# Nanobody variants against a GNAT family acetyltransferase

The target is a GNAT family acetyltransferase: MDERHRVDGRQDGELTDVGQRSDAEQLSAILVDGRRAGLTAYRDRGEQRVFFHTETDDAFAGRGLAGELVRQALADVRASGKRIVPVCPYVASYLERHDGFAGITDPVTPDVLAWLEEQLT

The starting nanobody binder, numbered sequentially, is: EVQLVESGGGLVQPGGSLRLSCAASGFTFSDSIMSWVRQAPGKGLEWIGRIYNPDITAYNPSLKSLVTISRDNSKNTLYLQMNSLRAEDTATYYCARPVYMRGLTIYWGQGTTVTVSS

The two are predicted to dock like this:
Amino acid sequence: MDERHRVDGRQDGELTDVGQRSDAEQLSAILVDGRRAGLTAYRDRGEQRVFFHTETDDAFAGRGLAGELVRQALADVRASGKRIVPVCPYVASYLERHDGFAGITDPVTPDVLAWLEEQLT
Amino acid sequence: EVQLVESGGGLVQPGGSLRLSCAASGFTFSDSIMSWVRQAPGKGLEWIGRIYNPDITAYNPSLKSLVTISRDNSKNTLYLQMNSLRAEDTATYYCARPVYMRGLTIYWGQGTTVTVSS
């Protein structure tokens, strides 16, 4: 059903997590013991991956899963030759704290936002 | 448990202004996108706009000049400022939060009613 690209994940003290990208759902997820513990959702605009929403399961709070998930999702953007548009608050904040993706990050423009709203409605 | 509670509705004269609030709990508010929608009597839902953080917003083009969406992450509260109100702005106003973890589910508040009447 879902076409997935794995994004490797981990939790503190144990490497049991598996990152997954779902093309059908247009999101990247992190799994803990086979259960989806977090995700970051996107829409592709040509060569831009526009991230608009990140959420984590409260049961896994405090484990750094959102940061690991986002790092892996952004690494996948780089590996795919695409660029990042950080509409999502968590992704934007992540990029403020980590500069390793600055070279492939595009600004959030009115045109991108208008396009994104068409995709979400 | 996610809760969204709208407030601030009421009767307002044409040309007036009103600020609606949406108190949120049960999720990490600062990480979540939030939307305002409205439903006029006898009509379908009309999207007003969406807010991201840091203060990035998108609006229904037909309402852009009349509304401003803002948020206060320290208070877990979403706001809708409405200006220059007209009778056609009479509606029930809802705040909404999408959840993608188990497919798209939209959490809705109970709504707050705005009546614009001369």
């Amino acid at each position: 059903m879902d076409e997935r690209h794995r994004v490797d994940g981990r939790q503190d003290g144990e490497l049991t997590d598996v990152g997954q990208r779902s093309d059908a759902e247009q999101l990247s997820a992190i799994l803990v013991d086979g259960r989806r513990a977090g995700l970051t959702a996107y829409r592709d605009r040509g060569e831009q991956r526009v991230f608009f929403h990140t959420e984590t399961d409260d049961a896994f709070a405090g484990r750094g899963l959102a940061g690991e998930l986002v790092r892996q999702a952004l690494a996948d953007v780089r590996a795919s030759g695409k660029r990042i548009v950080p509409v999502c608050p968590y992704v934007a904040s992540y990029l403020e704290r980590h500069d390793g993706f600055a070279g492939i990050t595009d600004p959030v423009t009115p045109d991108v936002l208008a396009w994104l709203e068409e995709q979400l409605t | 448990e996610v809760q969204l509670v709208e407030s601030g509705g009421g009767l307002v004269q044409p040309g007036g202004s009103l600020r609606l609030s949406c108190a949120a709990s049960g999720f990490t508010f600062s990480d979540s996108i939030m939307s305002w929608v409205r439903q006029a009597p006898g009509k379908g839902l009309e999207w007003i706009g969406r807010i991201y953080n840091p203060d990035i917003t998108a609006y229904n083009p037909s309402l852009k000049s009349l509304v401003t969406i803002s948020r206060d992450n320290s208070k877990n509260t979403l706001y809708l400022q409405m200006n220059s109100l007209r009778a056609e702005d009479t509606a029930t106003y809802y705040c909404a939060r999408p959840v993608y973890m188990r497919g798209l589910t939209i959490y809705w508040g109970q709504g707050t009613t705005v009546t614009v009447s001369s």

All structures and binding effects described here are computed estimates, and none has been tested experimentally.

## CDR1 and the neighboring loops

What does the CDR1 mutation D31E do to the starting design, our first reference? Predicted binding is essentially unchanged, so the reference stays. Both acidic side chains rest against target Y90, and the extra length of glutamate seems to add little.

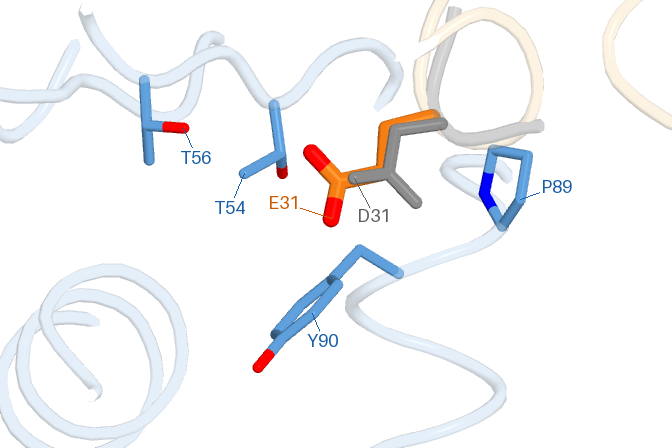
D31E is shown with target T54, T56, P89 and Y90, with the old side chain gray, the new one orange and target residues blue. Here and below, any dashes link polar atoms that lie close in one sampled model; the discussion ignores those that don't recur across predictions.

What if D31T in CDR1, Y52R and I56S in CDR2, and M101Y in CDR3 come together? This variant is predicted to diminish binding sharply and cannot be placed reliably on the target. All the replaced residues make contacts in the reference, including binder M101 along target R36 to L39, so no single mutation can be blamed.

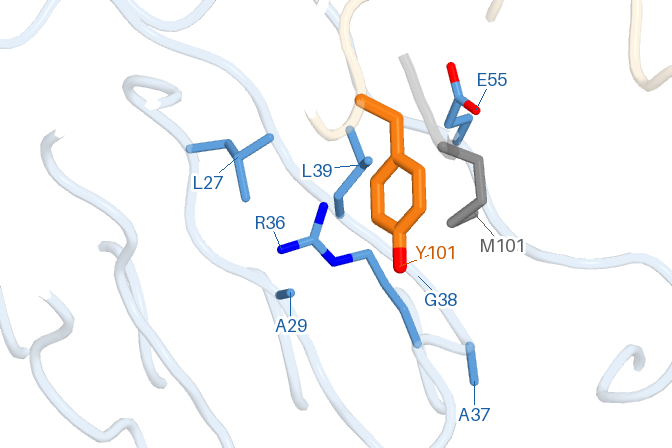
M101Y is laid onto the reference pose near target R36, A37, G38, L39 and E55.

How does an aromatic residue in CDR1, D31Y, fare? It is predicted to boost binding and becomes the reference. Binder Y31 keeps the contact with target Y90, adds target T54 and A66, and forms a backbone-to-backbone hydrogen bond with T54. The backbone of binder I33 also gains a hydrogen bond to target H53. A broad ring probably covers this partly nonpolar patch better than a small acid.

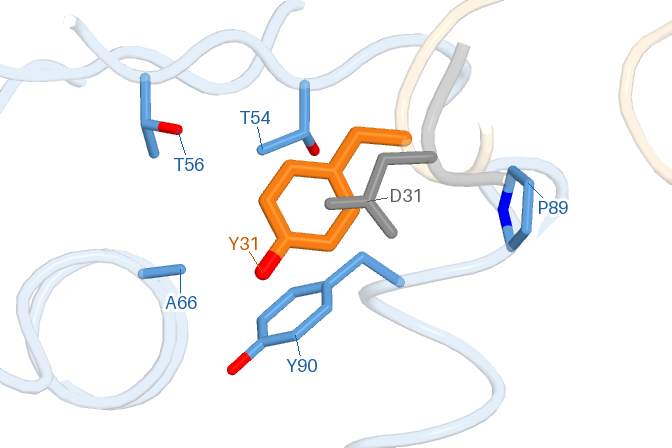
D31Y appears with target T54, A66, P89 and Y90.

What follows from pairing Y52W in CDR2 with V99N in CDR3? The pair is predicted to diminish binding greatly. Binder W52 keeps most of the tyrosine's neighbors but loses target L120 and the hydrogen bond to target E117. Binder position 99 only grazes target E55 either way. The missing hydroxyl is a plausible cause, though this variant does not isolate it.

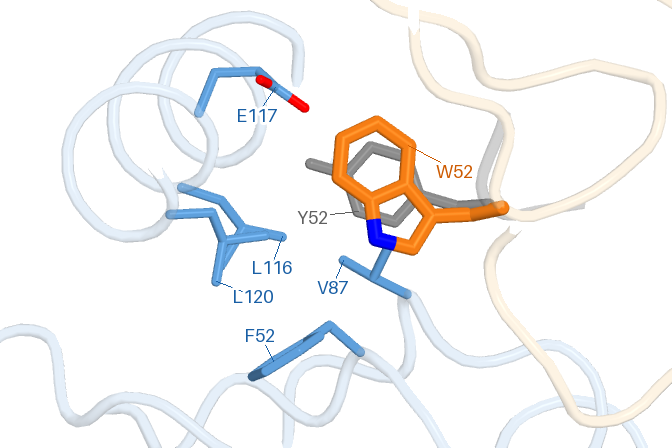
Y52W is shown among target F52, V87, L116, E117 and L120.

How do Y31G and I33P in CDR1 combine with P54D and I56L in CDR2? Predicted binding is much diminished, and no dependable model of the complex emerges. Glycine removes the ring that meets target Y90, while proline cannot donate a backbone hydrogen bond. Either could matter, as could the CDR2 changes.

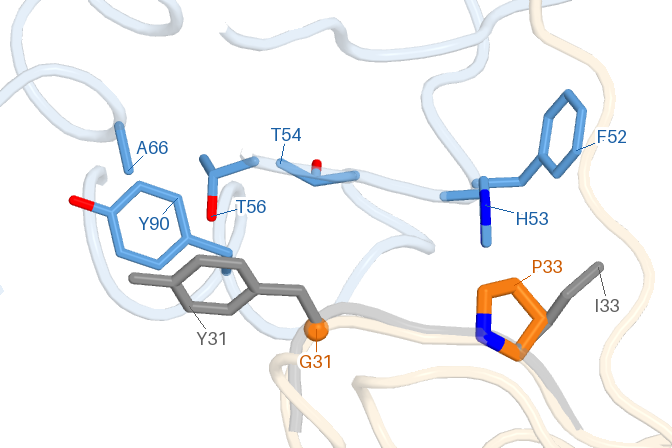
Y31G and I33P are laid onto the reference pose near target F52, H53, T54 and Y90.

What about Y31D, I33P, N53F and M101F, spread over all three loops? These too are predicted to diminish binding severely, leaving the binder's placement uncertain. The variant gives up Y31 and introduces rigid rings where binder N53 meets target P89 and flexible M101 lies along target L39. Their effects cannot be separated.

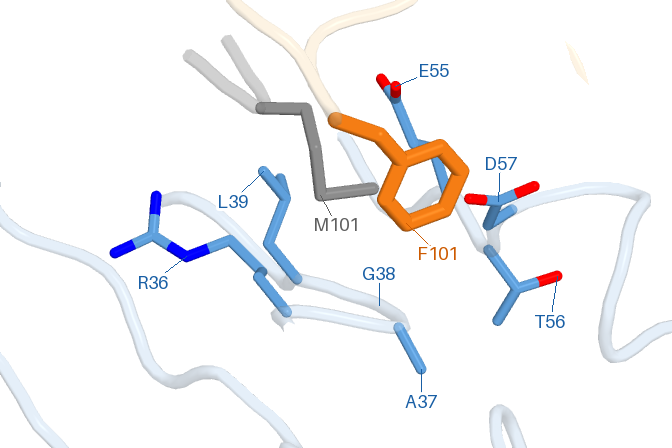
M101F appears with target R36 to L39 and E55 to D57.

## Around target E117 and T54

What happens with R50M in CDR2? This mutation alone is predicted to diminish binding greatly. Binder R50 forms a salt bridge with target E117 and touches target L120, whereas neutral methionine finds no lasting partner. The binder shifts, and its Y31 loses target T54 and A66, suggesting that the charge pair helps position the wider interface.

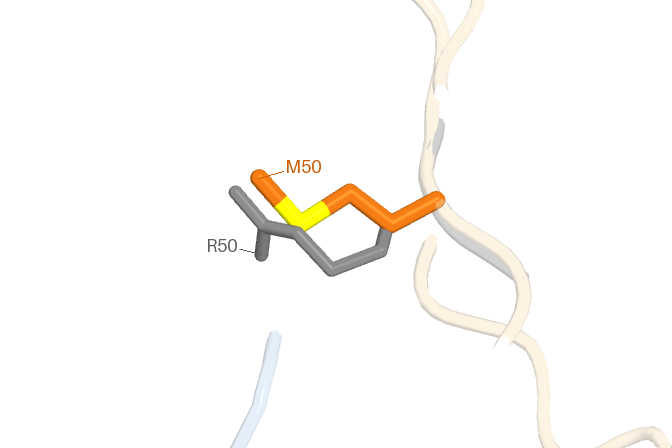
R50M is shown with the old binder laid onto the new pose and no target residue close enough to draw.

How does the design respond to Y31N and S32H in CDR1? The variant is predicted to diminish binding. In a shifted pose, binder N31 only skims target H53 and T54, without the tyrosine's hold on target Y90, and binder H32 makes little contact. A new salt bridge from binder R102 to target D57 apparently does not compensate.

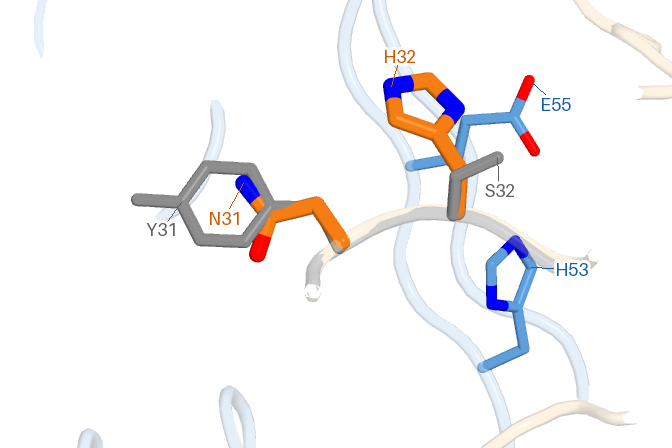
Y31N and S32H appear near target H53 and E55, with the old binder laid onto the new pose.

## CDR3 and its surroundings

What comes of S30M in CDR1 with Y100W in CDR3? Together they are predicted to boost binding, and both enter the reference. Binder position 30 remains at the fringe of target P89. Binder W100 keeps target H53 and the backbone hydrogen bond to target E55, but loses target L39 and F52. As the pose shifts, binder Y31 also leaves target T54 and A66. These contacts do not explain the gain.

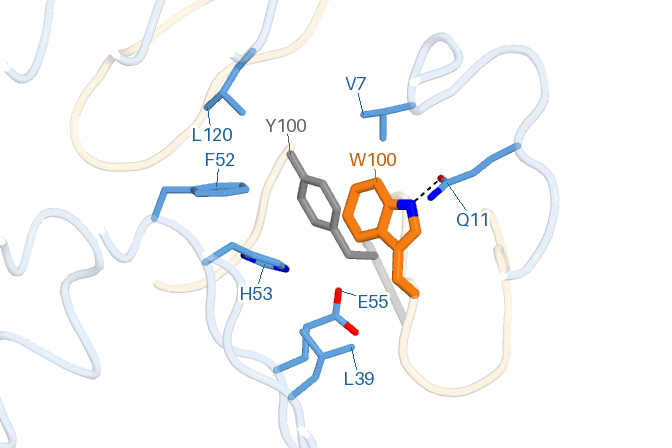
Y100W is shown with target L39, F52, H53, E55 and L120.

What is the effect of P98A in CDR3? It is predicted to diminish binding. Neither residue has a stable contact with the target, yet the pose moves, bringing binder W100 against target L39 and the backbone of binder G103 to target R6. Proline may matter indirectly, by restricting the shape of the loop.

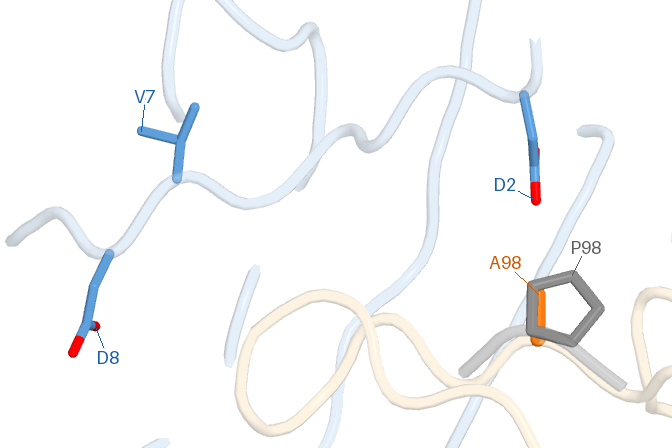
P98A appears with target D2, V7 and D8.

What if I33P in CDR1, T57S and A58V in CDR2, and R102Y in CDR3 are combined? The set is predicted to boost binding and is carried forward whole. Binder R102 pairs with target D57 but also lies near the positive target R35. In the shifted pose, binder Y102 rests against target R36 instead. Binder P33, S57 and V58 make only glancing contacts, and position 57 loses its hydrogen bond to target E117. Relief of charge repulsion may contribute, but no mutation can be credited alone.

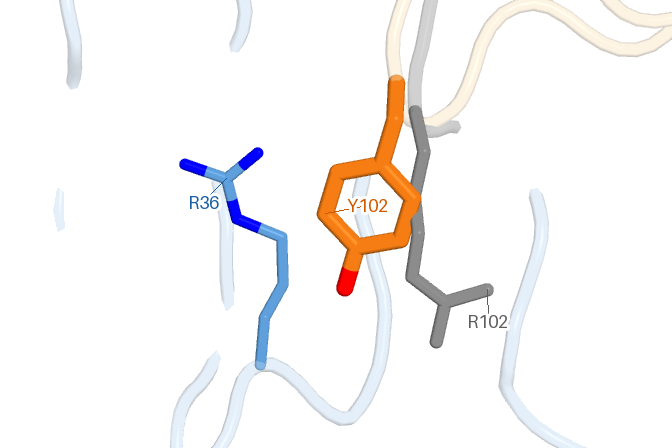
R102Y is shown beside target R36, with the old binder laid onto the new pose.

## Around target F52 and H53

How does a positive charge in CDR1, P33R, compare? It is predicted to diminish binding. Where proline brushes target F52 and H53, arginine lies against H53 and forms a salt bridge with target D8. However, the binder shifts, and its R50 and framework W47 both lose target E117. The new charge pair seems a poor exchange for the old one.

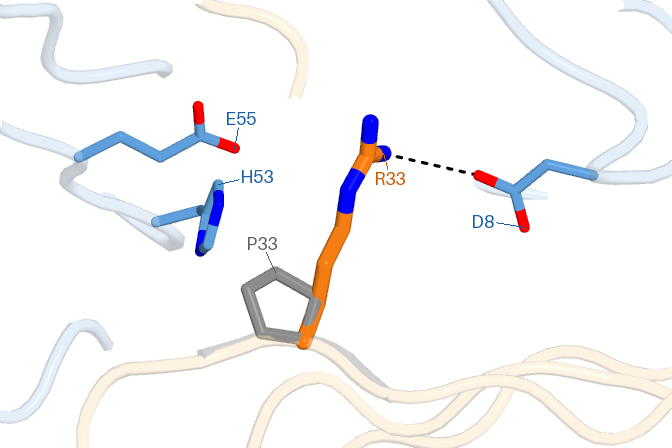
P33R appears with target D8, H53 and E55, with the old binder laid onto the new pose.

What do P33A in CDR1 and S57A in CDR2 change? Binding is predicted to stay about level, and the reference is kept. Both positions touch the target only lightly before and after. The pose shifts and binder R50 again loses target E117, but binder Y52 trades target V87 for F52, H53 and L120, which may offset the loss.

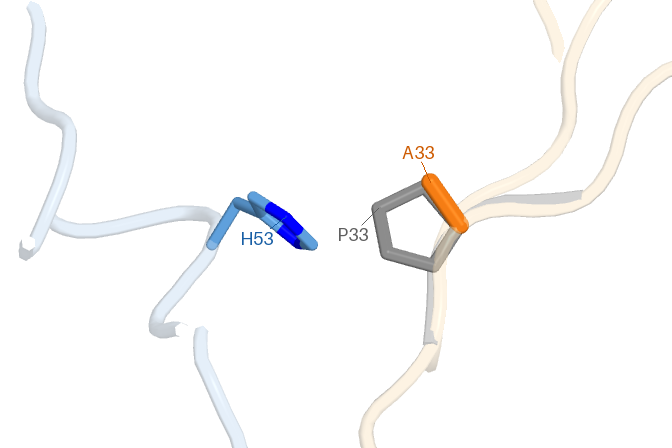
P33A is shown near target H53, with the old binder laid onto the new pose.

What results from Y52L in CDR2? Predicted binding is strongly diminished. Binder Y52 sits against target V87, while leucine scarcely reaches target F52 and L120. In the altered pose, binder W47 and R50 lose target E117, and binder N53 loses its contact with target P89, although new polar contacts form. Hydrophobicity alone seems insufficient to replace the tyrosine.

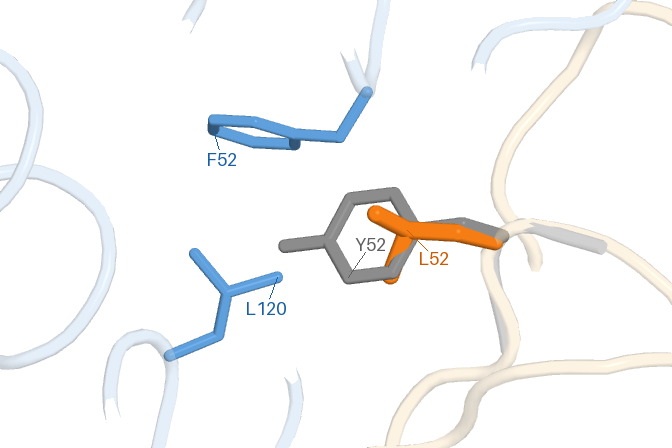
Y52L appears with target F52 and L120, with the old binder laid onto the new pose.

## The target P89 and Y90 patch, and CDR3

How does the CDR1 mutation Y31E fare? It is predicted to diminish binding markedly. Tyrosine lies against target P89 and Y90, whereas glutamate only grazes target H53, T54 and Y90. As with the earlier acids at this position, a carboxylate seems a poor match for these rings.

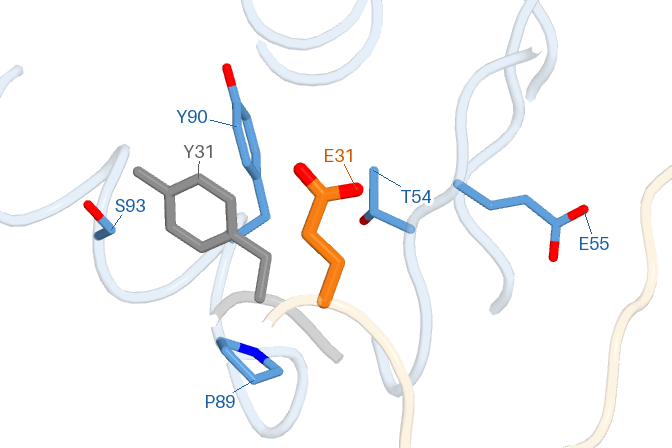
Y31E is shown with target T54, P89, Y90 and S93.

What happens when M30F in CDR1 accompanies W100S in CDR3? The variant is predicted to diminish binding steeply, and its pose is unresolved. In the reference, binder W100 now spans target F52, H53 and L120, while binder M30 hardly meets target P89. Losing the large ring is the likelier cause, though M30F may contribute.

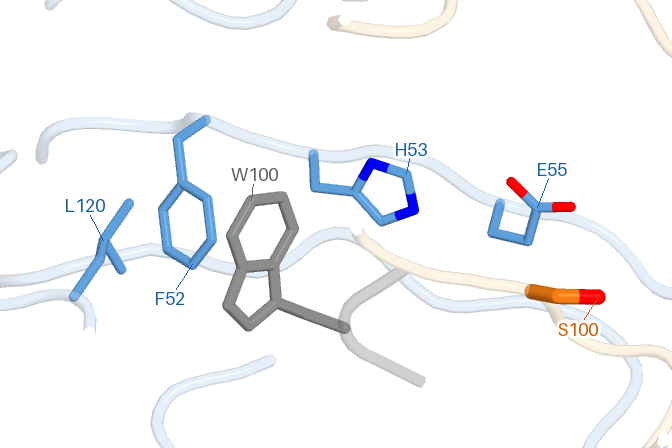
W100S is laid onto the reference pose near target F52, H53, E55 and L120.

What about Y31P in CDR1 with L104V in CDR3? Predicted binding is again greatly diminished. Binder P31 loses target Y90 and only brushes target P89, while position 104 has no consistent contact either way. Binder R97 also loses its salt bridge to target E55, and binder Y102 leaves target R36. The missing aromatic ring may be responsible, but either mutation could reshape a loop.

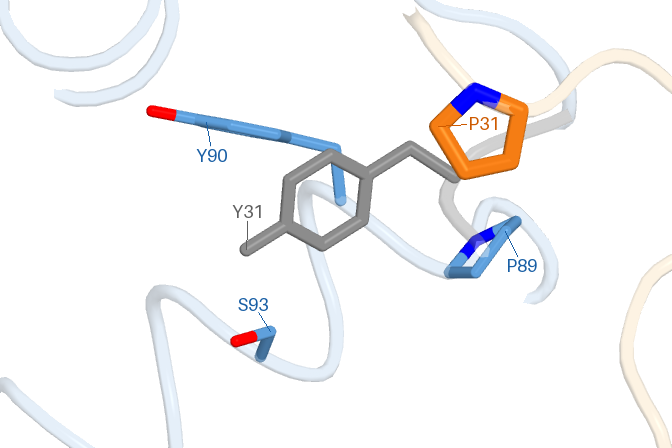
Y31P appears with target P89, Y90 and S93.

How does an aliphatic residue in CDR1, Y31L, compare? It is predicted to diminish binding, though less than Y31E. Leucine keeps target Y90 but loses target P89. Binder R97 and Y102 lose their partners, while binder W100 and M101 gain backbone hydrogen bonds to target E55. A nonpolar side chain appears to replace only part of what the flat ring provides.

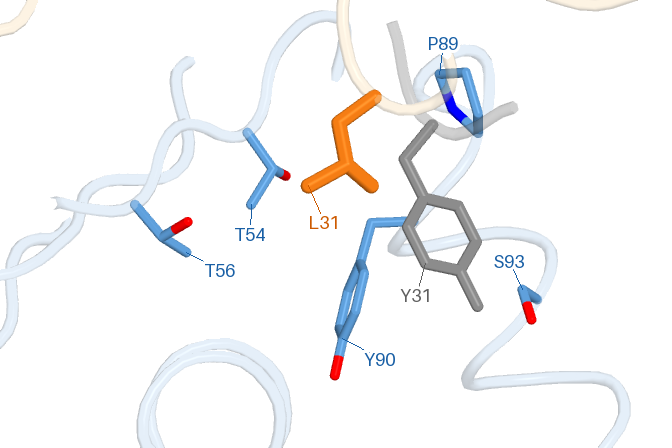
Y31L is shown with target T54, P89, Y90 and S93.

## The whole interface

The best design carries S30M, D31Y, I33P, T57S, A58V, Y100W and R102Y, which together are predicted to boost binding greatly over the start.

Its sequence is: EVQLVESGGGLVQPGGSLRLSCAASGFTFMYSPMSWVRQAPGKGLEWIGRIYNPDISVYNPSLKSLVTISRDNSKNTLYLQMNSLRAEDTATYYCARPVWMYGLTIYWGQGTTVTVSS

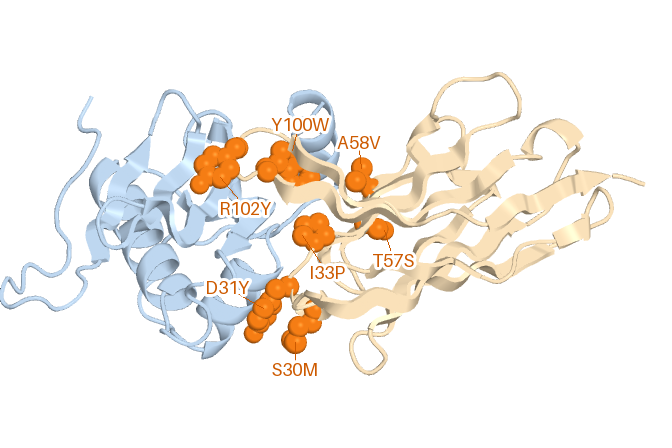
The final complex is shown with the target pale blue, the binder pale orange and the side chains that differ from the start as orange spheres.

The predictions favor aromatic side chains in all three binder loops. The clearest cases are Y31 against target P89 and Y90, and Y52 against target V87, both supported by single mutations. Binder W100 over target F52, H53 and L120, and binder Y102 beside target R36, also belong to the favored design, though their evidence comes from combined mutations.

Positive binder residues meet the target's acids: R50 pairs with E117, and R97 with E55. Binder W47 also adjoins target E117, N53 meets target P89, I56 covers target V108 and L113, and V99 and M101 lie against target E55, with M101 reaching target L39. Of these binder residues, only R50 is tested alone.

The predictions disfavor acidic or aliphatic replacements for binder Y31, leucine at 52, methionine in place of R50, alanine in place of P98 and, less certainly, a small residue at 100. Position 33 accommodates compact proline or alanine better than arginine. A new contact is best judged together with whatever it displaces elsewhere in the modeled interface.